# Nanobody mutations at the surface of a death-on-curing family toxin

The target is a type II toxin-antitoxin system death-on-curing family toxin from Sphingosinicellaceae: MAEAIALPPLQAILDLHRQSIERFGGSHGLRDSGAVEAALARAEQLLAYGGPDVGIHAVAAAVGYSLAKIRHPFVDGNNRVAWFTMFVILRLNGFYLDAREVDATAVVLGVADGSVDEISLVTFLQANSWRVRA

The starting binder is a nanobody (VHH): DVQLQASGGGSVQAGGSLRLSCVASQNILDFDAMGWYRQVPGSQRERVALIAGEITKYAGSVEGRFTISRDNAKNSIYLQMNNLKPEDSAVYYCRAQKLFIYWGQGTQVTVSS

Structure prediction before any mutation:
Amino acid sequence: MAEAIALPPLQAILDLHRQSIERFGGSHGLRDSGAVEAALARAEQLLAYGGPDVGIHAVAAAVGYSLAKIRHPFVDGNNRVAWFTMFVILRLNGFYLDAREVDATAVVLGVADGSVDEISLVTFLQANSWRVRA
Amino acid sequence: DVQLQASGGGSVQAGGSLRLSCVASQNILDFDAMGWYRQVPGSQRERVALIAGEITKYAGSVEGRFTISRDNAKNSIYLQMNNLKPEDSAVYYCRAQKLFIYWGQGTQVTVSS
Repeated sequence: MAEAIALPPLQAILDLHRQSIERFGGSHGLRDSGAVEAALARAEQLLAYGGPDVGIHAVAAAVGYSLAKIRHPFVDGNNRVAWFTMFVILRLNGFYLDAREVDATAVVLGVADGSVDEISLVTFLQANSWRVRA
Repeated sequence: DVQLQASGGGSVQAGGSLRLSCVASQNILDFDAMGWYRQVPGSQRERVALIAGEITKYAGSVEGRFTISRDNAKNSIYLQMNNLKPEDSAVYYCRAQKLFIYWGQGTQVTVSS
């Protein structure tokens, strides 16, 4: 019996953003809720049409890359929300993402400025996560 | 908010043992990971031991000598440190992670030759 990959609902990502702004500062604000929906839809398209080798790290990277590089749905904090959303996707699917804070910051800044492509992001997530049991 | 209180540091001769404790203000089952880090002045904090779900991880320099454990009833994690060496001298910090990372206050460990 295959286990379905779980994705966070839209509201969870909006809550991640709110919490991130409250903790780390920046301006509240959502420019485009459709952009968040589109990021989630990209993950769903990967699951539906990406073939048997699509794994959770690719799904998480697709959403994080979309938020940080492609869509920028929030006024502020898109990079942090991209990181936390990838963390939550991996956690929901039984993986713990752990990287040094400097490495996490560097990879998401690299995604945002174009120096880290989506495949490199997948590799980073694979190298910095492992399967856990609660 | 999450509060972590680390204790159990002190001075000990090389070869000795210490046990560090970290008490969390909330149920430690709610964290995705908890662990111990250490820092010498002028250096970055270094990961010593981590517990996440059923998995434990250790820095190579402490493997076989240190053991991380948890007691869910006391909302605590521990670091048993055996066969201590002078290079283990540092401030030891408890760390917990849920969405965010939380740090405890440090506890000083000093190992004399």

The target site spans helices (including R23, F24, F84, F87, R91 and E101), strands (Y96, D98, W130) and loops (A99, V132, R133). The binder's CDR3 meets the helices, Y96 and D98, its CDR1 lies against F87, R91 and Y96, and its CDR2 reaches Y96 and the W130 to R133 stretch. Numbering is sequential along each chain and follows no antibody scheme.

All structures and binding changes are computational predictions, and none is measured. Each candidate is made from, and compared with, the parent sequence, meaning the best design so far.

## 1. I101→M

With I101→M in CDR3, predicted binding is essentially unchanged, and the parent sequence stays. Methionine keeps the backbone hydrogen bond to target R23 but loses isoleucine's packing against target E101, which suggests that this nonpolar contact with an acidic residue is worth little.

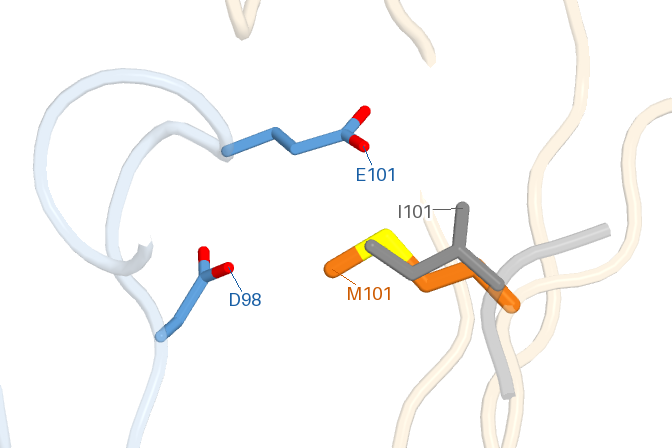
I101→M near target D98 and E101, with the old side chain gray, the new one orange and target residues blue. Only one of the repeated predictions is pictured each time, with dashes for its possible hydrogen bonds; the description keeps to bonds found in a majority of the models.

## 2. Q97→M

The CDR3 mutation Q97→M ranks far worse. Glutamine rests against target F87 and Y96 and hydrogen-bonds to Y96. Methionine is similar in length but lacks the polar amide, so losing that bond is a plausible cause, although the candidate cannot be placed reliably on the target.

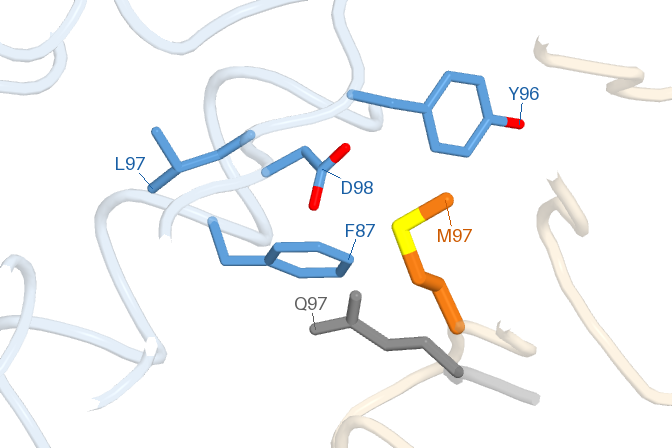
Q97→M with target F87, Y96, L97 and D98.

## 3. L50→G, G53→W, I55→Y, F100→V

Combining L50→G, G53→W and I55→Y in CDR2 with F100→V in CDR3 greatly reduces predicted binding. In the parent sequence, L50 covers target Y96 and W130, I55 meets target V132, and F100 lies among target Q19, R23, F24 and F84. The mutations shrink two hydrophobic side chains and add bulk near target V132. No dependable complex emerges, and the loss cannot be assigned to any one change.

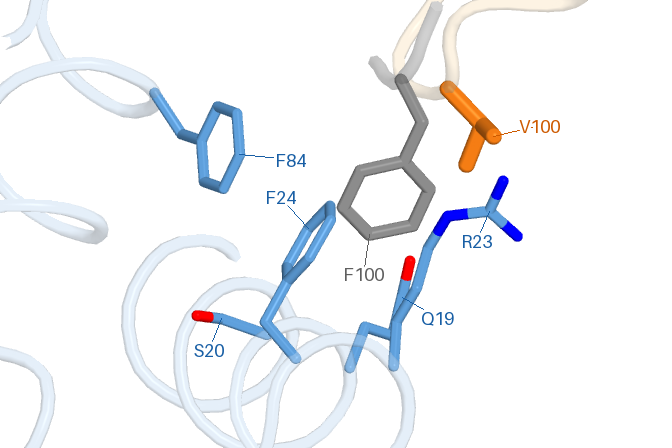
F100→V with target Q19, S20, R23, F24 and F84.

## 4. R95→Q

R95→Q in CDR3 underperforms in silico by a wide margin. Arginine forms a salt bridge with target D98, which neutral glutamine cannot reproduce. The new binding geometry is uncertain, but the result suggests that a positive charge matters here.

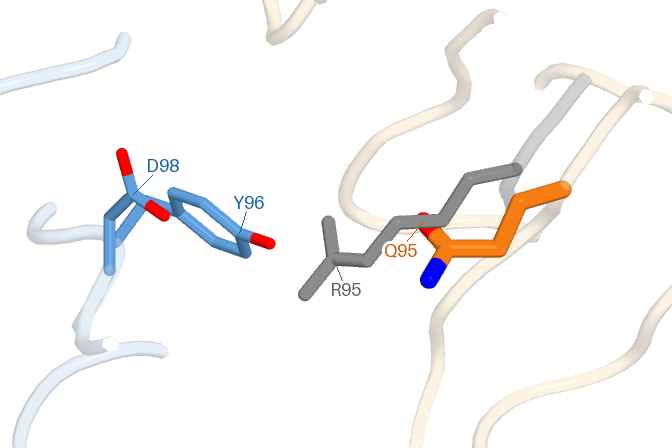
R95→Q beside target Y96 and D98.

## 5. K98→L

The candidate carrying K98→L in CDR3 ranks worse. The binder's lysine only grazes target F87, and the leucine variant has no reliable modelled placement, so the contacts do not explain the decline.

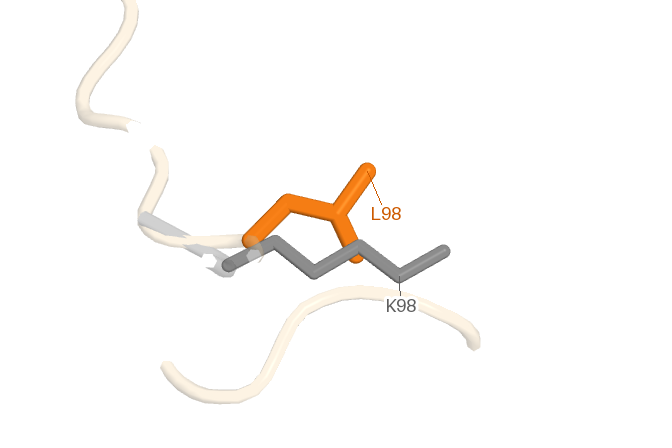
K98→L, with no target residue close enough to be drawn.

## 6. Q97→E

Q97→E leaves predicted binding about the same and is not carried forward. Glutamate preserves glutamine's contacts with target F87 and Y96, including the hydrogen bond, consistent with a preference for a polar group here. Elsewhere, binder R95 loses its salt bridge to target D98, and binder L99 and Y102 lose contact with target Q19 and R23, respectively. The cost of R95→Q may therefore involve more than that salt bridge.

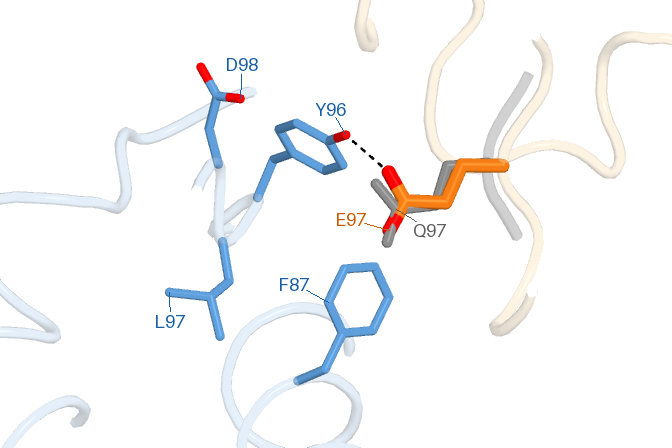
Q97→E with target F87, Y96, L97 and D98.

## 7. I101→K

I101→K strongly outperforms the parent sequence in silico and is carried forward. Lysine keeps the backbone hydrogen bond to target R23 and replaces simple packing with salt bridges to target D98 and E101. Binder framework residue Y37 also gains a hydrogen bond to target D98. Since the similarly flexible but neutral methionine makes no clear difference, the benefit probably comes from placing a positive charge by this acidic pair.

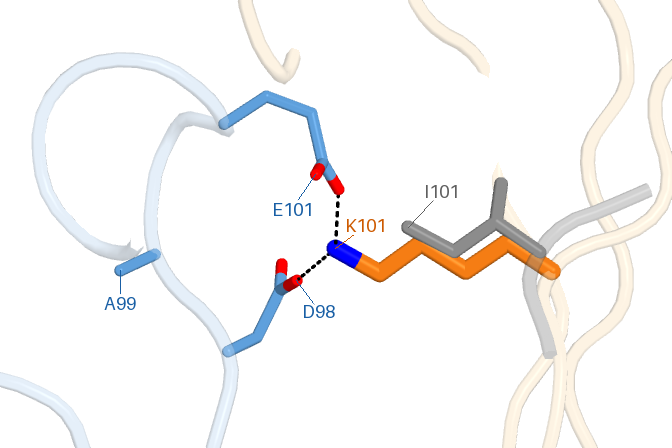
I101→K with target D98, A99 and E101.

## 8. Q97→T

Predicted binding is sharply reduced by Q97→T. Threonine still touches and hydrogen-bonds to target Y96, but the shorter side chain no longer reaches target F87. In this sequence background, leaving that aromatic ring less covered may account for the loss.

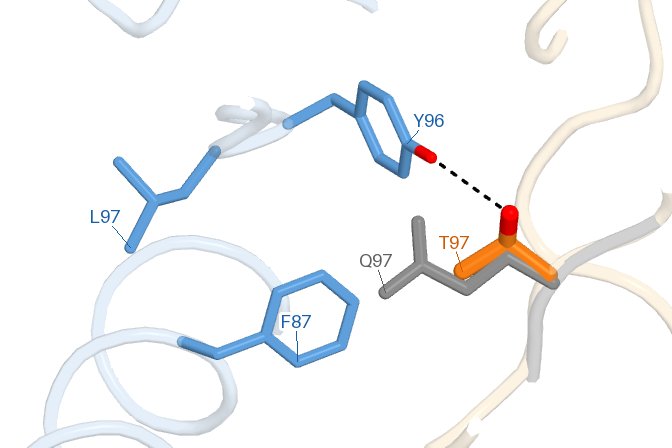
Q97→T with target F87, Y96 and L97.

## 9. E54→D, I55→S, Q97→E, K101→E

Together, E54→D and I55→S in CDR2 and Q97→E and K101→E in CDR3 rank worse. Binder position 54 trades a salt bridge with target R133 for a backbone hydrogen bond, S55 makes only slight contact with target V132, and E97 retains glutamine's contacts.

The charge reversal at binder position 101 removes the salt bridges to target D98 and E101 and puts a carboxylate near the latter. The hydrogen bonds from binder Y37 to target D98 and from binder R95 to target Y96 also disappear. Repulsion is a likely contributor, but its effect is not isolated.

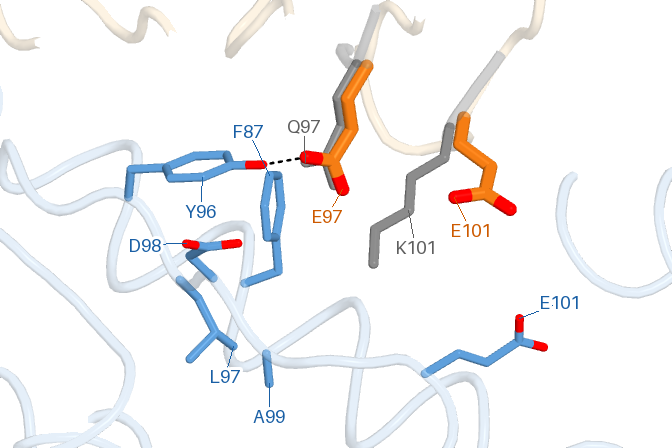
Q97→E and K101→E with target F87, Y96, D98 and E101.

## 10. I55→V

I55→V in CDR2 improves predicted binding, and this candidate becomes the parent sequence. Both side chains sit against target V132, so valine keeps the hydrophobic contact with one carbon fewer. The contacts do not reveal why it is preferred.

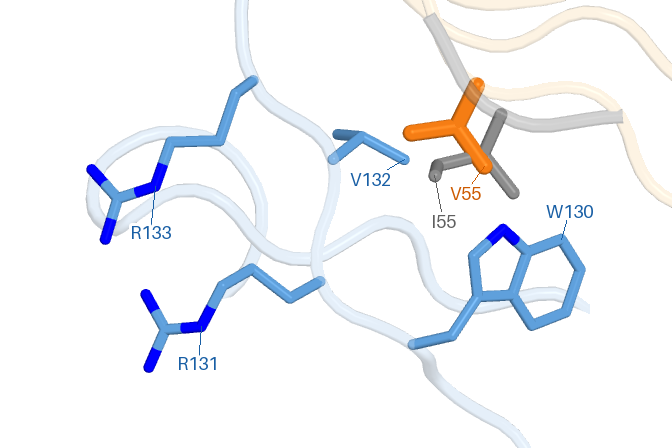
I55→V with target W130, R131, V132 and R133.

## 11. L29→R, G53→D, E54→D, Q97→T

The combination of L29→R in CDR1, G53→D and E54→D in CDR2, and Q97→T in CDR3 ranks better, and all four mutations are carried forward. Where glycine only brushes target R133, binder D53 forms a salt bridge with target R91 and lies against target V132. Binder position 29 makes no stable contact before or after, and position 54 remains marginal.

Binder T97 hydrogen-bonds to target Y96 and, unlike in candidate 8, also reaches target F87. Binder A52 gains contact with target V132, while binder L99 gains target F87 and loses Q19. The accompanying mutations may seat the loops in a way that accommodates threonine, but this candidate alone cannot apportion the credit.

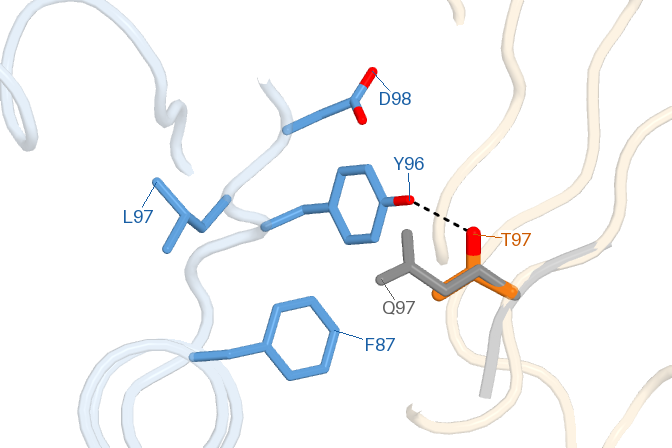
Q97→T with target F87, Y96, L97 and D98.

## 12. R29→L, F31→L, K57→R, K101→I

A candidate with R29→L and F31→L in CDR1, K57→R in CDR2 and K101→I in CDR3 underperforms in silico. The CDR1 positions have little or no target contact, and binder R57 lies against target W130 as lysine does. Binder I101 keeps its backbone bond to target R23 but gives up the salt bridges to target D98 and E101 and a hydrogen bond to the target A99 backbone. Candidate 7 makes this the most plausible cause, though the other mutations may contribute.

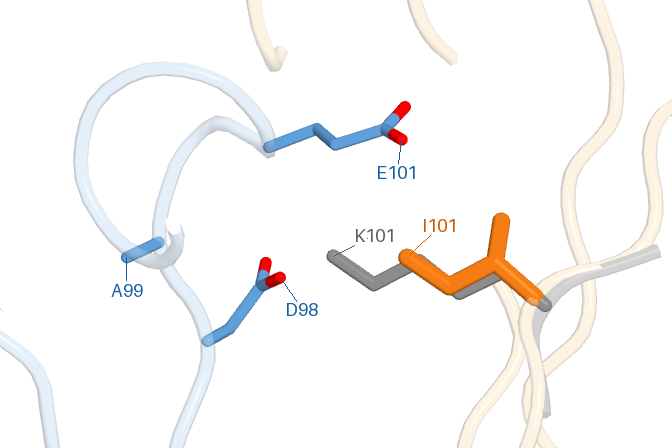
K101→I with target D98, A99 and E101.

## 13. D32→Y, D53→S, F100→Y, Y102→F

With D32→Y in CDR1, D53→S in CDR2, and F100→Y and Y102→F in CDR3, the design ranks far worse. These mutations remove the carboxylates that pair with target R91, add a hydroxyl to the ring beside target F24 and F84, and take one from the tyrosine that hydrogen-bonds to target R23. Any could be costly, and the predicted complex is too uncertain to distinguish them.

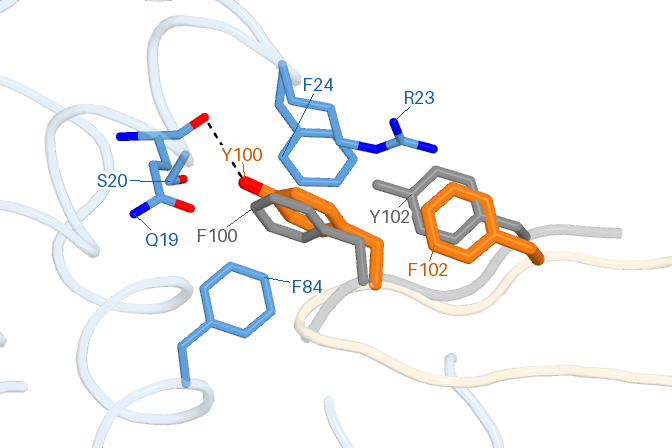
F100→Y and Y102→F with target Q19, S20, R23, F24 and F84.

## 14. Y102→R

Y102→R in CDR3 causes a large reduction in predicted binding. Tyrosine lies against target R23 and hydrogen-bonds to it, whereas arginine brings a second positive charge close by. Lost contact and repulsion probably both count, and a new contact between binder R47 and target W130 does not compensate.

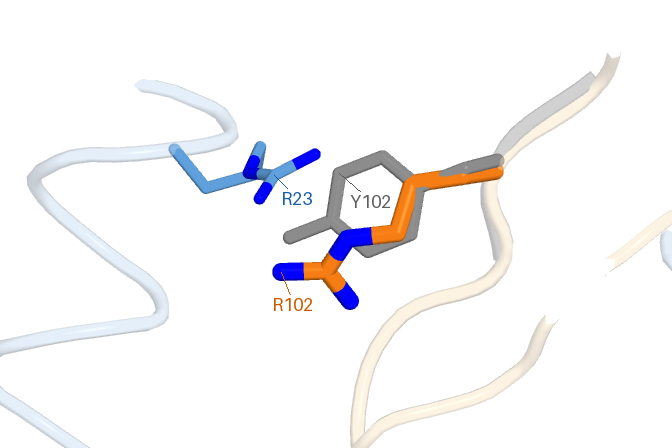
Y102→R beside target R23.

## 15. D54→G

The CDR2 mutation D54→G ranks far worse. Aspartate only skims target V132, and glycine has no steady contact, so direct interactions explain little. However, binder D32 and A52 lose their packing against target Y96, as does binder D53 against target V132. Glycine's flexibility may unsettle the loop and its neighbors.

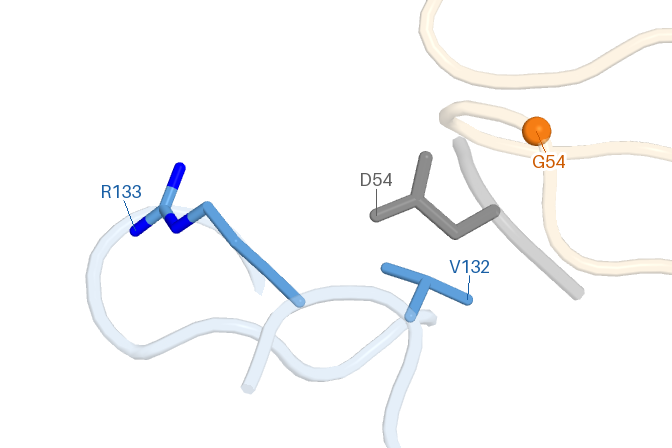
D54→G near target V132 and R133.

## 16. D53→G

D53→G in CDR2 underperforms heavily in silico. Glycine loses the salt bridge to target R91 and the contact with target V132, leaving only a light touch on target R133. Binder D32 and L99 also lose target F87, and binder Y102 loses its hydrogen bond to target R23. New hydrogen bonds from binder D54 to the target R133 backbone do not offset this. The single reversion shows that D53 matters in this background, probably through both charge pairing and positioning.

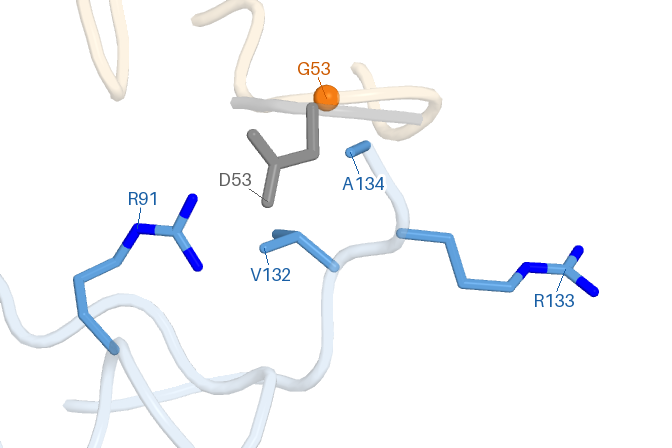
D53→G with target R91, V132, R133 and A134.

## Final design

Candidate 11 is the best overall and ranks far better than the start, with a confidently predicted interface. It carries L29→R, G53→D, E54→D, I55→V, Q97→T and I101→K.

Its sequence is: DVQLQASGGGSVQAGGSLRLSCVASQNIRDFDAMGWYRQVPGSQRERVALIADDVTKYAGSVEGRFTISRDNAKNSIYLQMNNLKPEDSAVYYCRATKLFKYWGQGTQVTVSS

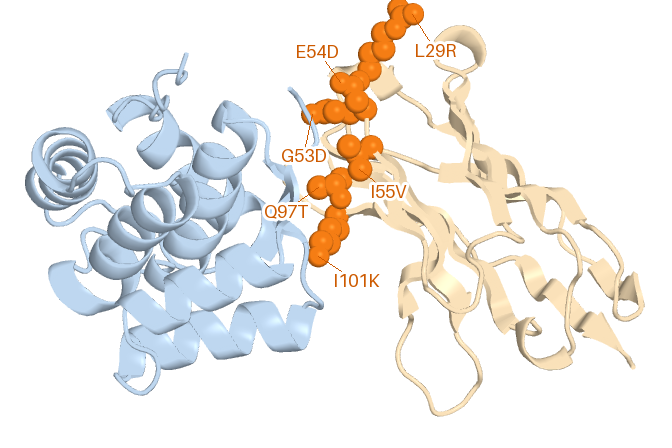
The whole final complex, with the target pale blue, the binder pale orange and side chains that differ from the start as orange spheres.

## What the predictions favor

The predictions favor matching charges on either side of the target's F87 and Y96. The acidic patch at target D98 and E101 calls for lysine at binder position 101, alongside binder R95, R47 and Y37. Target R91 calls for carboxylates, supplied by binder D32 and D53.

Hydrophobic binder residues cover the nonpolar surfaces: L99 and F100 meet the helices around target F84, L50 meets target Y96 and W130, and V55 suits target V132 better than isoleucine. Of these, only position 55 is tested alone. Binder position 97 does best with a polar side chain that both hydrogen-bonds to target Y96 and reaches F87, which threonine manages only in some backgrounds. Tyrosine at binder position 102 suits target R23.

In the binder, the predictions argue against a neutral or acidic residue at 101, arginine at 102, glutamine at 95, methionine at 97 and glycine at 53. They also disfavor glycine at 54 and leucine at 98, even though these positions have almost no direct contact with the target.